# Reading a binding site one substitution at a time

A tryptophan on a helix sets the tone of this site: a broad aromatic face, with greasy residues on one side and acidic ones on the other. The target is an SRPBCC domain-containing protein from Bacteroidota, a fold family known for its hydrophobic ligand-binding cavity. The binder is a 73-residue minibinder. Every structure and outcome here is computed; nothing has been tested at the bench.

Target sequence: MEKFQITINASREKVWDILWDEDTYPVWTAPFSESSQVETDQWKEGSKVLFIDGDSGEGMVSTIAKNIPGEFMSFRHIGIYKNGVEDTESAQAREWSGEENYTLKTVNGKTELVVEMDIDEQHKSMFEDLWPKALRTVKELAEEK

Starting binder: PAKFYLWLGLSKLPELKEAVKKVKTAKPLSKDELKEIASIYKVAVRGPFKEEAKKYAKENLSPESFKQVEEAV

This is the structural model for those sequences.
Amino acid sequence: MEKFQITINASREKVWDILWDEDTYPVWTAPFSESSQVETDQWKEGSKVLFIDGDSGEGMVSTIAKNIPGEFMSFRHIGIYKNGVEDTESAQAREWSGEENYTLKTVNGKTELVVEMDIDEQHKSMFEDLWPKALRTVKELAEEK
Amino acid sequence: PAKFYLWLGLSKLPELKEAVKKVKTAKPLSKDELKEIASIYKVAVRGPFKEEAKKYAKENLSPESFKQVEEAV
């Protein structure tokens, strides 16, 4: 499981809102996809979440494994979404399963945001480039007055 | 989250390469060829393998066809 982190001069509550608000989520996730979207009926444990690329309409099927507001969010990726169909059973869907975890802690009056995710070693260098860009955007949005 | 976009990029790059191979490089793309390639290219160049996608399309399409694709996305 790989780890990416950043220190943000804003409250945990502000950082949490930047992460999951429908207006700011596409902005900070843009390094991964310029058309990123998230769809869910509810932001609670056990609920299904679709992470969607708006250009292709393809996505990842996930569940919220844990939601402790302002502290911890865990997604369990369980499959892929393509052509209007969820696939949680194929070998391909299972290969890309795993957890993606967001931890917020107050440290010296600032927020420490830590993201942990399962990454195959062969793809690690790409995420080492992209995560700092995404996390910097979270920081910039959260630190705006 | 990031894992999805890696999966997407790994699927779209082979699709782009296959679509580009179907067309002749010495002529402008037809309307149907352009629609197919542009839809795949748009996703590929807005994701994690964008530099490889751009390079492949530029090197394997005629300059005229590549310009068509770039202008369509």
């Amino acid at each position: 499981m790989e780890k990416f982190q950043i220190t943000i001069n804003a409250s945990r509550e502000k950082v949490w809102d930047i992460l999951w608000d429908e207006d700011t989520y596409p902005v900070w996730t843009a390094p991964f996809s310029e058309s990123s979207q998230v769809e869910t009926d509810q932001w609670k444990e056990g609920s299904k979440v679709l992470f969607i690329d708006g250009d292709s309409g393809e996505g990842m099927v996930s569940t919220i494994a844990k939601n402790i507001p302002g502290e911890f969010m865990s997604f369990r990726h369980i499959g892929i979404y393509k052509n209007g169909v969820e696939d949680t059973e194929s070998a391909q869907a299972r290969e890309w399963s795993g957890e993606e975890n967001y931890t917020l802690k107050t440290v010296n009056g600032k927020t420490e945001l830590v993201v942990e995710m399962d990454i195959d070693e062969q793809h690690k260098s790409m995420f080492e480039d992209l995560w700092p860009k995404a996390l910097r955007t979270v920081k910039e949005l959260a630190e705006e007055k | 989250p990031a894992k999805f976009y890696l999966w997407l990029g790994l699927s779209k790059l082979p699709e782009l390469k296959e679509a580009v191979k179907k067309v002749k490089t010495a002529k402008p793309l037809s309307k149907d060829e352009l629609k197919e390639i542009a839809s795949i290219y748009k996703v590929a160049v807005r994701g994690p393998f964008k530099e490889e996608a751009k390079k492949y399309a530029k090197e394997n399409l005629s300059p005229e066809s590549f310009k068509q694709v770039e202008e369509a996305v």

That tryptophan is the target's W96. In the starting model, the binder's first helix lies against it with K3, L6, W7 and L10. Nearby, P1 and A2 meet the target's E100, while K42 and R46 on the second helix face the acids E34 and D55. Each round alters the best design so far, the incumbent.

## Round 1: position 6

Which better describes the L6->V variant: a stronger binder than the incumbent, or a weaker one? The binder's L6, on helix 1, touches the target's W96, H123, M126 and F127.

Neither; the two are predicted to bind about equally, and the incumbent stays. V6 reaches only F127, but the binder's L10 picks up H123 and M126, which may make up for the shorter side chain.

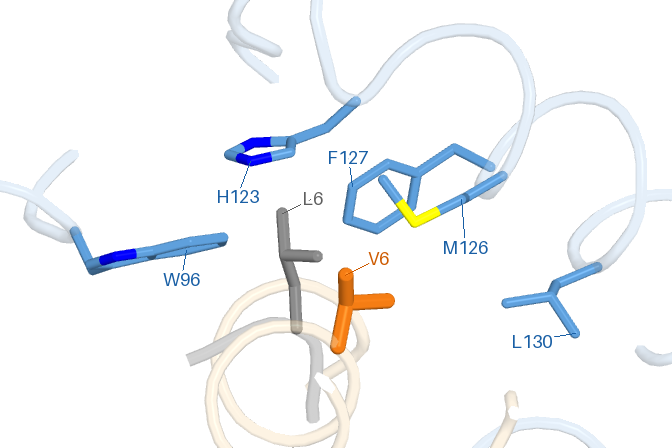
Close-up of L6->V, with the old side chain in gray, the new one in orange and the target's W96, H123, M126, F127 and L130 in blue. In every panel, a dashed line is a polar contact in that particular model; the discussion ignores those that don't recur across predictions.

## Round 2: position 48

Is P48->M a neutral change as far as binding goes? P48 sits in the loop after helix 2 and touches only the target's M126.

No, it's predicted to be beneficial, and by a large margin, so M48 joins the incumbent. It now touches F32, M126, F127 and L130, and its backbone hydrogen-bonds with that of F32. A long, flexible, nonpolar side chain probably covers this greasy patch better than a compact proline.

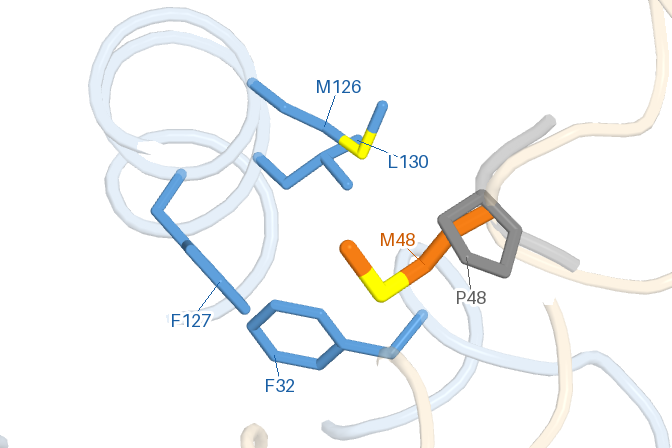
Close-up of P48->M beside the target's F32, M126, F127 and L130.

## Round 3: positions 5 and 6

What happens to affinity for the target when Y5->D/L6->I is introduced into the binder? Y5 hydrogen-bonds to the target's Y25 and lies against T29, F32, S33 and S36. L6 touches W96, H123 and F127.

Predicted affinity falls sharply, and the incumbent stands. The model finds no reliable placement for the variant, so there are no new contacts to read. Swapping an aromatic ring for a small charged group beside F32 is a likely problem, though the pair doesn't separate the two effects.

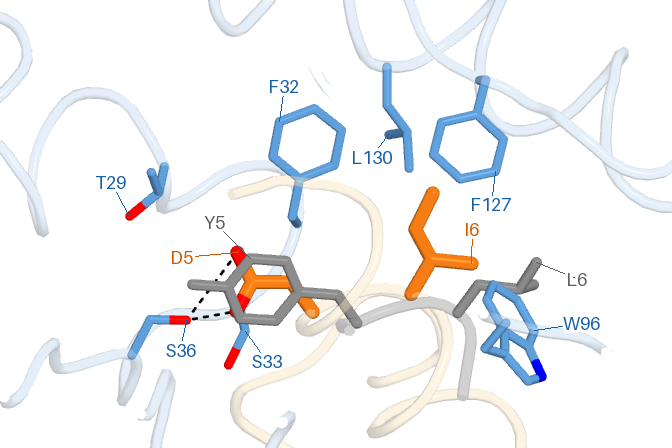
Close-up of Y5->D/L6->I near the target's T29, F32, S33, S36, W96, F127 and L130.

## Round 4: position 7

Would the W7->E variant outcompete the incumbent for the target? W7, on helix 1, touches the target's E58, I80, K82 and W96.

Plausibly not; the model has them evenly matched, and W7 stays. E7 keeps only W96, while the binder's F4 gains contact with W96 and L8 with E58. Those gains may offset the lost tryptophan surface.

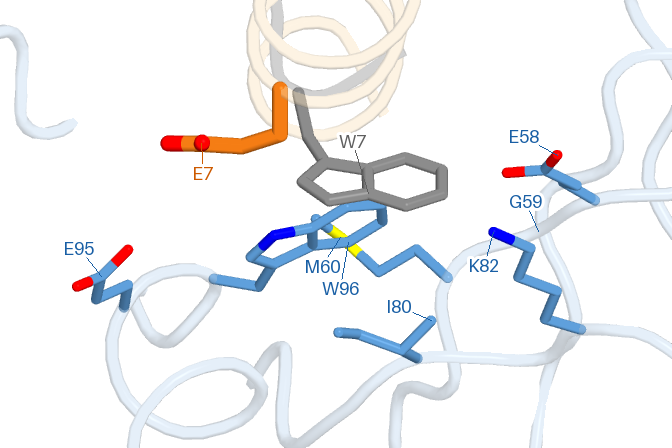
Close-up of W7->E with the target's E58, G59, M60, I80, K82, E95 and W96.

## Round 5: position 1

Is P1->Y likely to make the binder stickier toward the target? P1 nestles among the target's Y25, F51, F75, H77 and E100.

No, it's likely to be far less sticky by the model's reckoning, and the incumbent holds. The variant has no trustworthy pose. One plausible reading is size: a tyrosine ring may not fit where a compact proline does.

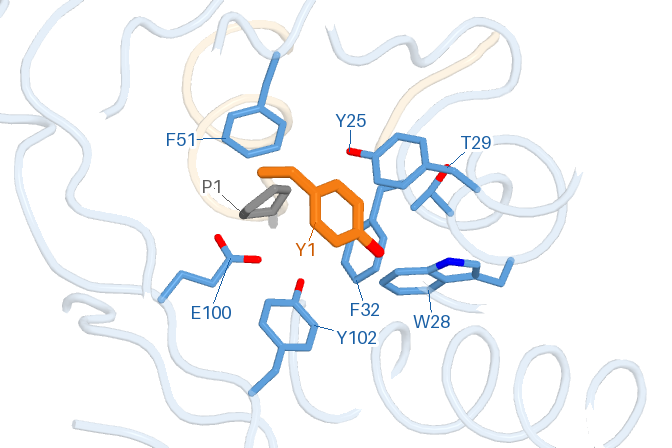
Close-up of P1->Y around the target's Y25, W28, T29, F32, F51, E100 and Y102.

## Round 6: positions 1 and 4

Should we expect P1->W/F4->H to boost binding? P1 has the same neighbors as before. F4, on helix 1, touches the target's F51, I52, D53, E58, G59 and M60.

No, expect a steep decline, according to the prediction; neither substitution is kept. Again the model can't place the variant dependably. The bulk of tryptophan and the more polar ring of histidine are both suspects, and this round can't choose between them.

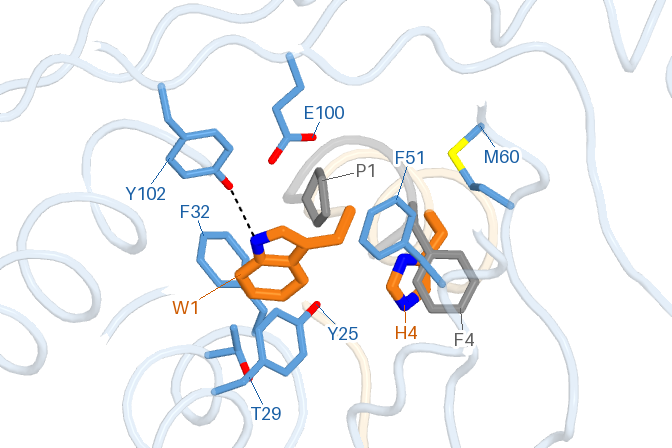
Close-up of P1->W/F4->H with the target's Y25, T29, F32, F51, M60, E100 and Y102.

## Round 7: positions 5, 11 and 30

Which better describes the Y5->F/S11->T/S30->T variant: a stronger binder or a weaker one? Y5 hydrogen-bonds to the target's Y25 and touches T29, F32, S33 and S36. S11 hydrogen-bonds to K82, and S30 has no steady contact.

A stronger one, the model predicts, and all three substitutions are carried forward. F5 gives up the hydrogen bond but keeps the other four neighbors. T11 hardly meets K82, and T30 still touches nothing. Perhaps the ring matters more than its hydroxyl, but credit belongs to the trio.

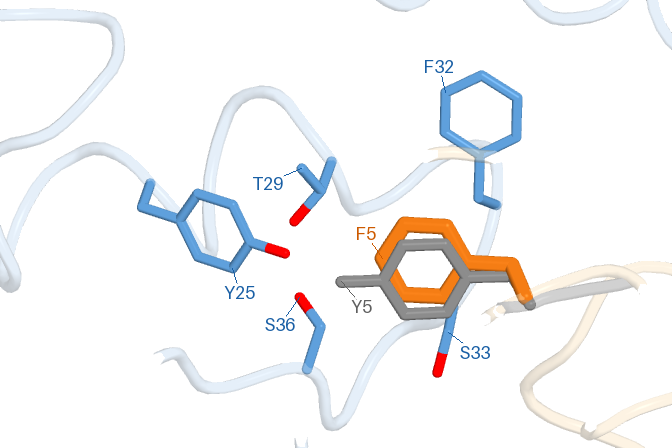
Close-up of Y5->F against the target's Y25, T29, F32, S33 and S36.

## Round 8: positions 1, 8 and 12

Is P1->V/L8->I/K12->S neutral as far as binding goes? P1 keeps its earlier neighbors, L8 touches the target's D53, and K12 forms a salt bridge with E58.

No, it's predicted to be strongly detrimental, and the incumbent stays. V1 holds on to Y25 and F51 and gains a backbone hydrogen bond to E100; I8 touches D53 and E58. S12 touches nothing steadily. Losing the positive charge opposite E58 probably hurts, but the round doesn't isolate it.

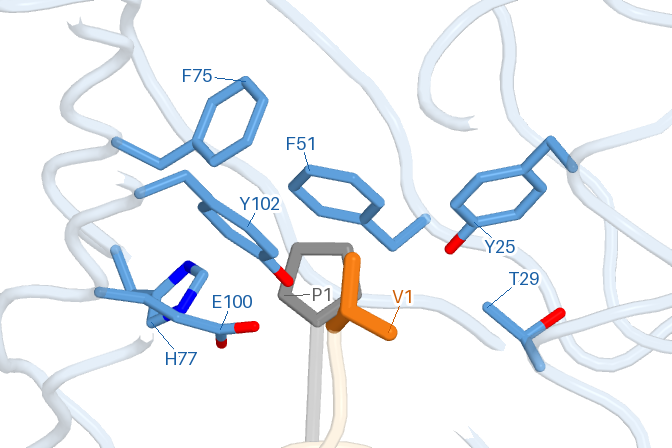
Close-up of P1->V near the target's Y25, T29, F51, F75, H77, E100 and Y102.

## Round 9: position 21

What happens to affinity when K21->E is introduced? K21 lies on helix 1 without a steady target contact.

Affinity is predicted to hold steady, and K21 remains. E21 touches nothing either, which probably explains why even a reversal of charge matters so little.

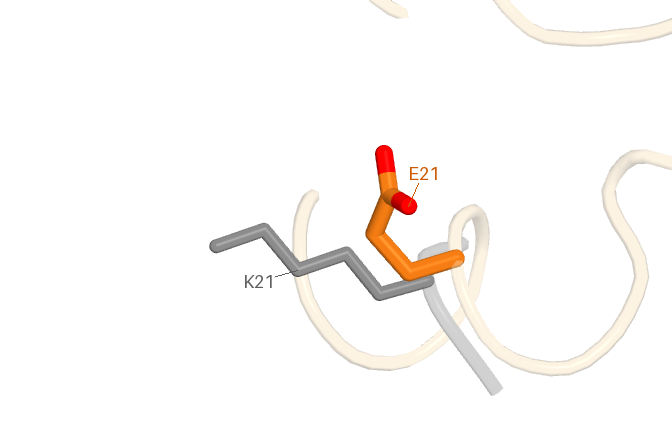
Close-up of K21->E, where no target residue is near enough to be drawn.

## Round 10: positions 7 and 32

Would the W7->E/D32->E variant outcompete the incumbent? W7 touches the target's E58, G59, M60, I80 and W96, whereas D32, at helix 2, makes no steady contact.

No, plausibly it would lose, by the model's estimate, and the incumbent goes on unchanged. E7 retains only W96, and E32 remains without a contact. The binder's P1 also loses F75 and H77. Lost contact surface may contribute, but the contacts don't show why W7->E was neutral in round 4 and this pair is not.

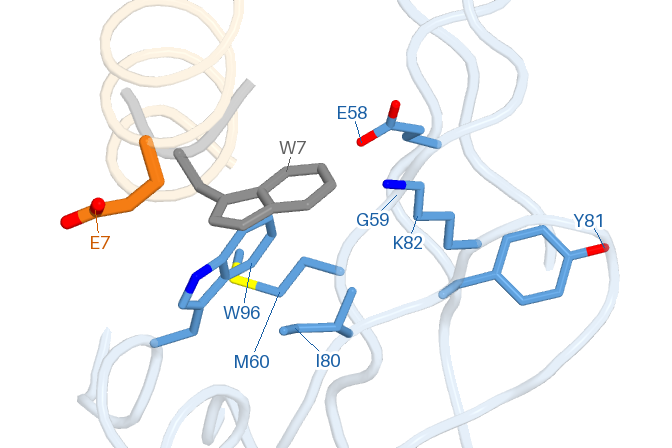
Close-up of W7->E with the target's E58, G59, M60, I80, Y81, K82 and W96.

## Round 11: position 25

Is T25->N likely to make the binder stickier? T25 sits in the loop between the helices, away from the target.

No, stickiness is predicted to stay about the same, and T25 is retained. N25 has no steady contact either, so a muted effect is unsurprising.

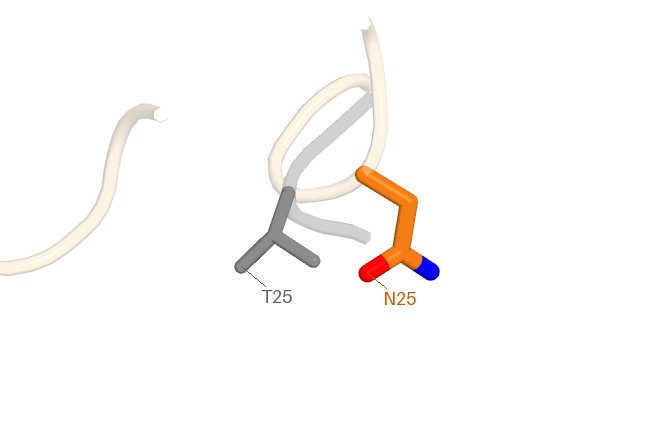
Close-up of T25->N, with no target residue near enough to be drawn.

## Round 12: positions 25, 44 and 45

Should we expect T25->N/A44->L/V45->I to boost binding? None of the three old residues touches the target steadily; A44 and V45 belong to helix 2.

No, expect no real change, the model says, and the incumbent stands. The new side chains also stay clear of the target. Their distance from the interface probably limits their influence.

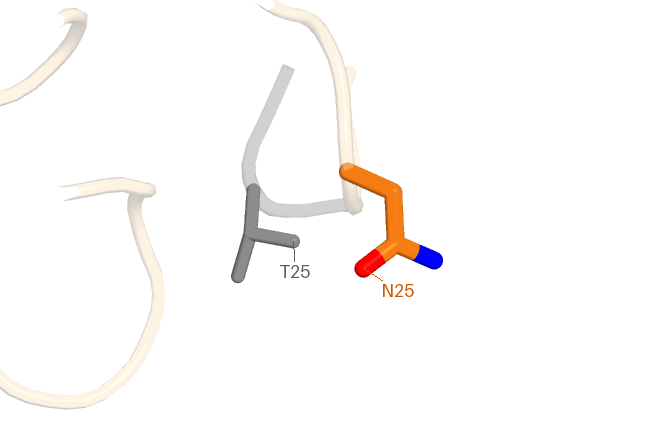
Close-up of T25->N within T25->N/A44->L/V45->I, with no target residue near enough to be drawn.

## Round 13: positions 5, 10 and 49

Which better describes the F5->L/L10->Y/F49->L variant: a stronger binder or a weaker one? F5 touches the target's T29, F32, S33 and S36; L10 touches W96; F49, in the loop after helix 2, touches M126.

A much weaker one, by prediction, so nothing is kept. No dependable pose emerges. Two aromatic rings are lost at the interface, which may matter, but the three effects can't be separated.

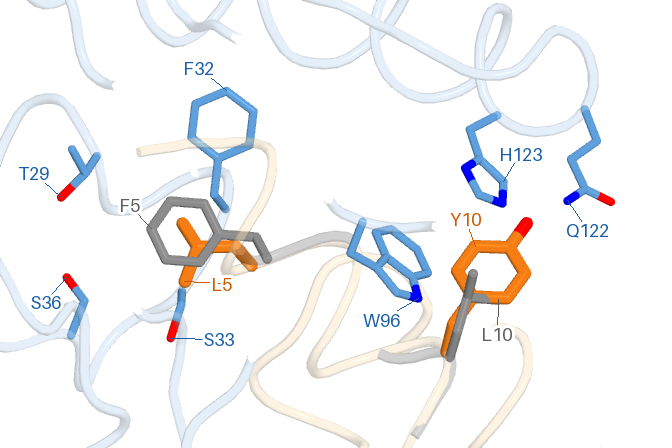
Close-up of F5->L/L10->Y near the target's T29, F32, S33, S36, W96, Q122 and H123.

## Round 14: positions 7 and 44

Is W7->E/A44->L neutral as far as binding goes? W7 touches the target's E58, G59, M60, I80 and W96; A44 has no steady contact.

No, it's predicted to be beneficial, and both substitutions enter the incumbent. E7 touches only W96, L44 touches nothing, and F4 gains W96. The binder's K3 loses two hydrogen bonds, and K12 now sits close to the like-charged K82. These contacts don't explain the gain, and the pair must share the credit.

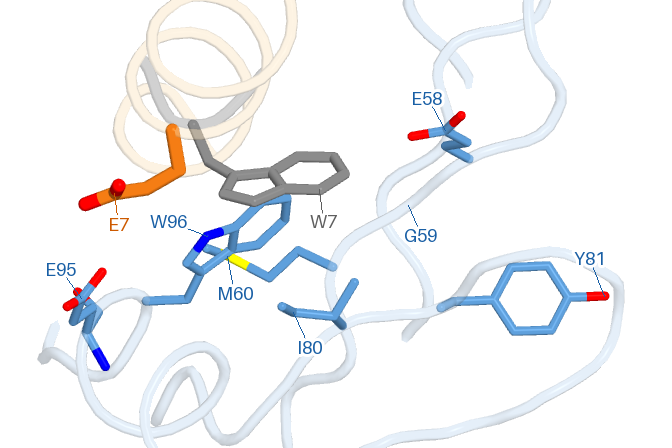
Close-up of W7->E with the target's E58, G59, M60, I80, Y81, E95 and W96.

## Round 15: positions 1, 46 and 48

What happens to affinity when P1->I/R46->L/M48->I is introduced? P1 touches the target's Y25, F51, E100 and Y102. R46 forms salt bridges with E34 and D55, plus hydrogen bonds to the backbone of E34. M48 covers F32, M126, F127 and L130.

Predicted affinity falls steeply, and the incumbent is unchanged. I1 finds new neighbors in W28 and T29, and I48 keeps its old ones. L46 still touches E34 and D55, but without salt bridges. That lost charge pairing is a plausible cause, not a proven one.

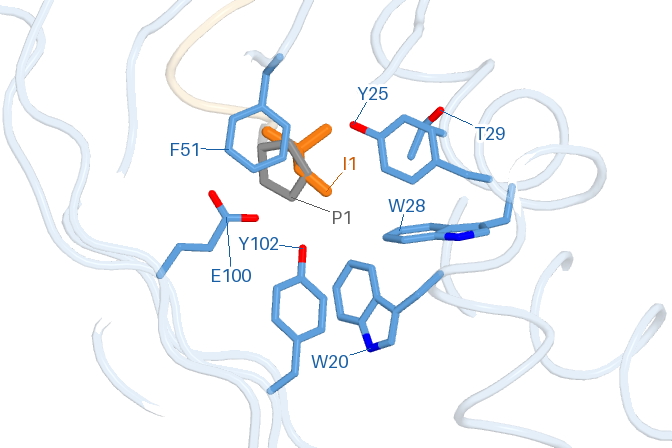
Close-up of P1->I with the target's W20, Y25, W28, T29, F51, E100 and Y102.

## Round 16: positions 2 and 10

Would the A2->H/L10->Y variant outcompete the incumbent? A2 touches the target's F32, M117, F127 and W131, and its backbone hydrogen-bonds to E100. L10 touches H123.

No, plausibly it would lose badly, the model suggests, so A2 and L10 stay. H2 bonds to E100 through its side chain but loses F127; Y10 gains a hydrogen bond to H123. Histidine's extra bulk and polarity may suit this greasy spot poorly, though Y10 could share the blame.

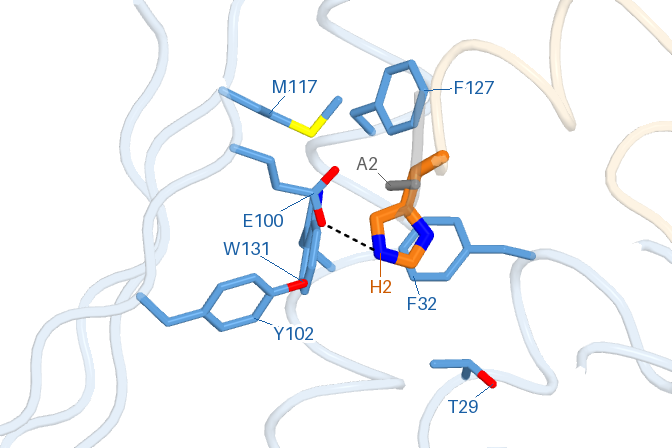
Close-up of A2->H with the target's T29, F32, E100, Y102, M117, F127 and W131.

## Round 17: positions 5, 46 and 49

Is F5->I/R46->V/F49->N likely to make the binder stickier? F5 touches the target's F32, S33 and S36, R46 pairs with E34 and D55, and F49 touches M126.

No, it's predicted to be far less sticky, and the incumbent holds. The model offers no firm pose. The variant gives up two aromatic rings and a positive charge, any of which could matter.

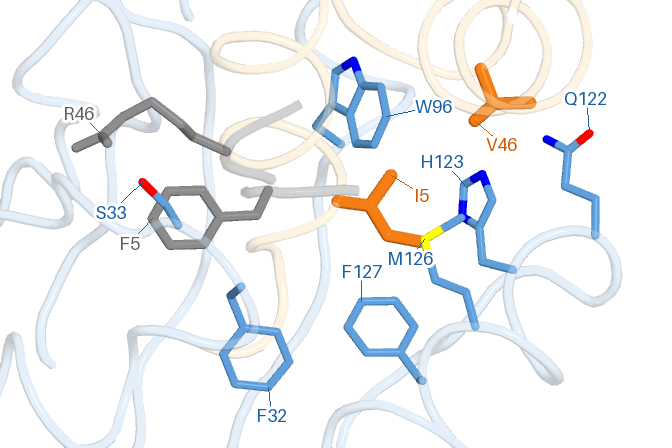
Close-up of F5->I/R46->V near the target's F32, S33, W96, Q122, H123, M126 and F127.

## Round 18: positions 7 and 48

Should we expect E7->W/M48->I to boost binding? E7 touches the target's W96. M48 covers F32, M126, F127 and L130, with a backbone hydrogen bond to F32.

No, expect a large decline, on the model's evidence; E7 and M48 remain. W7 touches I80 and W96. I48 keeps all four neighbors but loses the backbone bond. Its shorter, branched side chain may fit less well, though W7 changes too.

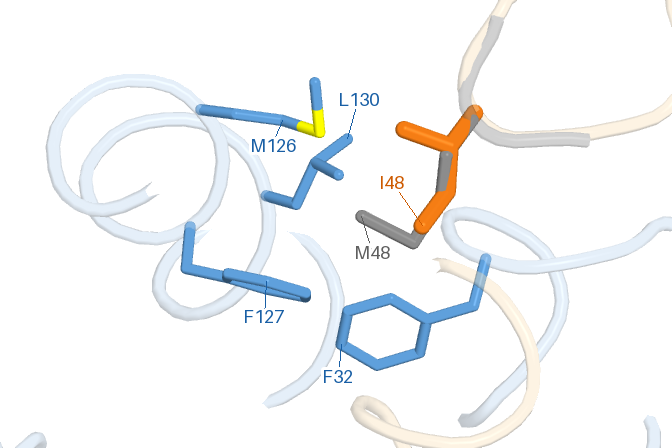
Close-up of M48->I with the target's F32, M126, F127 and L130.

## Round 19: position 48

Which better describes the M48->D variant: a stronger binder or a weaker one? M48 has the same four neighbors and backbone bond as in the previous round.

A far weaker one, the model predicts, and M48 stays. D48 touches only M126 and L130, and the backbone bond to F32 disappears. A negative charge is probably a poor match for such a nonpolar patch.

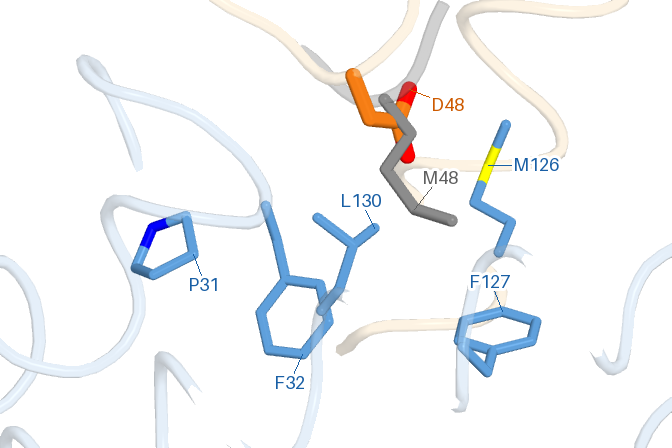
Close-up of M48->D with the target's P31, F32, M126, F127 and L130.

## The design that remains

The best design overall is the round 14 incumbent, which carries P48->M, Y5->F, S11->T, S30->T, W7->E and A44->L. It is predicted to bind far better than the starting binder.

Final binder: PAKFFLELGLTKLPELKEAVKKVKTAKPLTKDELKEIASIYKVLVRGMFKEEAKKYAKENLSPESFKQVEEAV

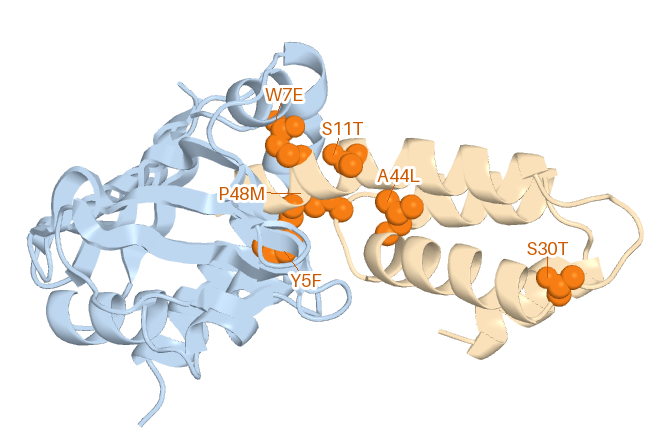
The whole final complex, with the target in pale blue, the binder in pale orange and the side chains that differ from the start as orange spheres.

## What this target wants from a binder

The predictions favor a long, flexible, nonpolar side chain at position 48, facing F32, M126, F127 and L130. Methionine's gain over proline and aspartate's failure are both isolated; isoleucine failed only in company.

At position 5 they favor an aromatic ring against F32. Phenylalanine arrived with two other changes, and every nonaromatic replacement failed alongside others. Position 1 favors the compact proline: tyrosine failed alone, while tryptophan, valine and isoleucine failed in combinations. Small, nonpolar alanine looks sensible at position 2, on thinner evidence.

Positive charge appears to suit positions 12 and 46, opposite E58 and the E34/D55 pair, but no round tests either alone. F4 and F49 also look worth keeping, with the same caution.

Position 6 tolerates valine, and position 7 depends on its context: glutamate was neutral alone, worse with D32->E and better with A44->L. Positions 21 and 25, away from the target, offer little to gain. Above all, the predictions advise against putting a negative charge into the greasy patch around F32 and M126, or a bulky ring at position 1.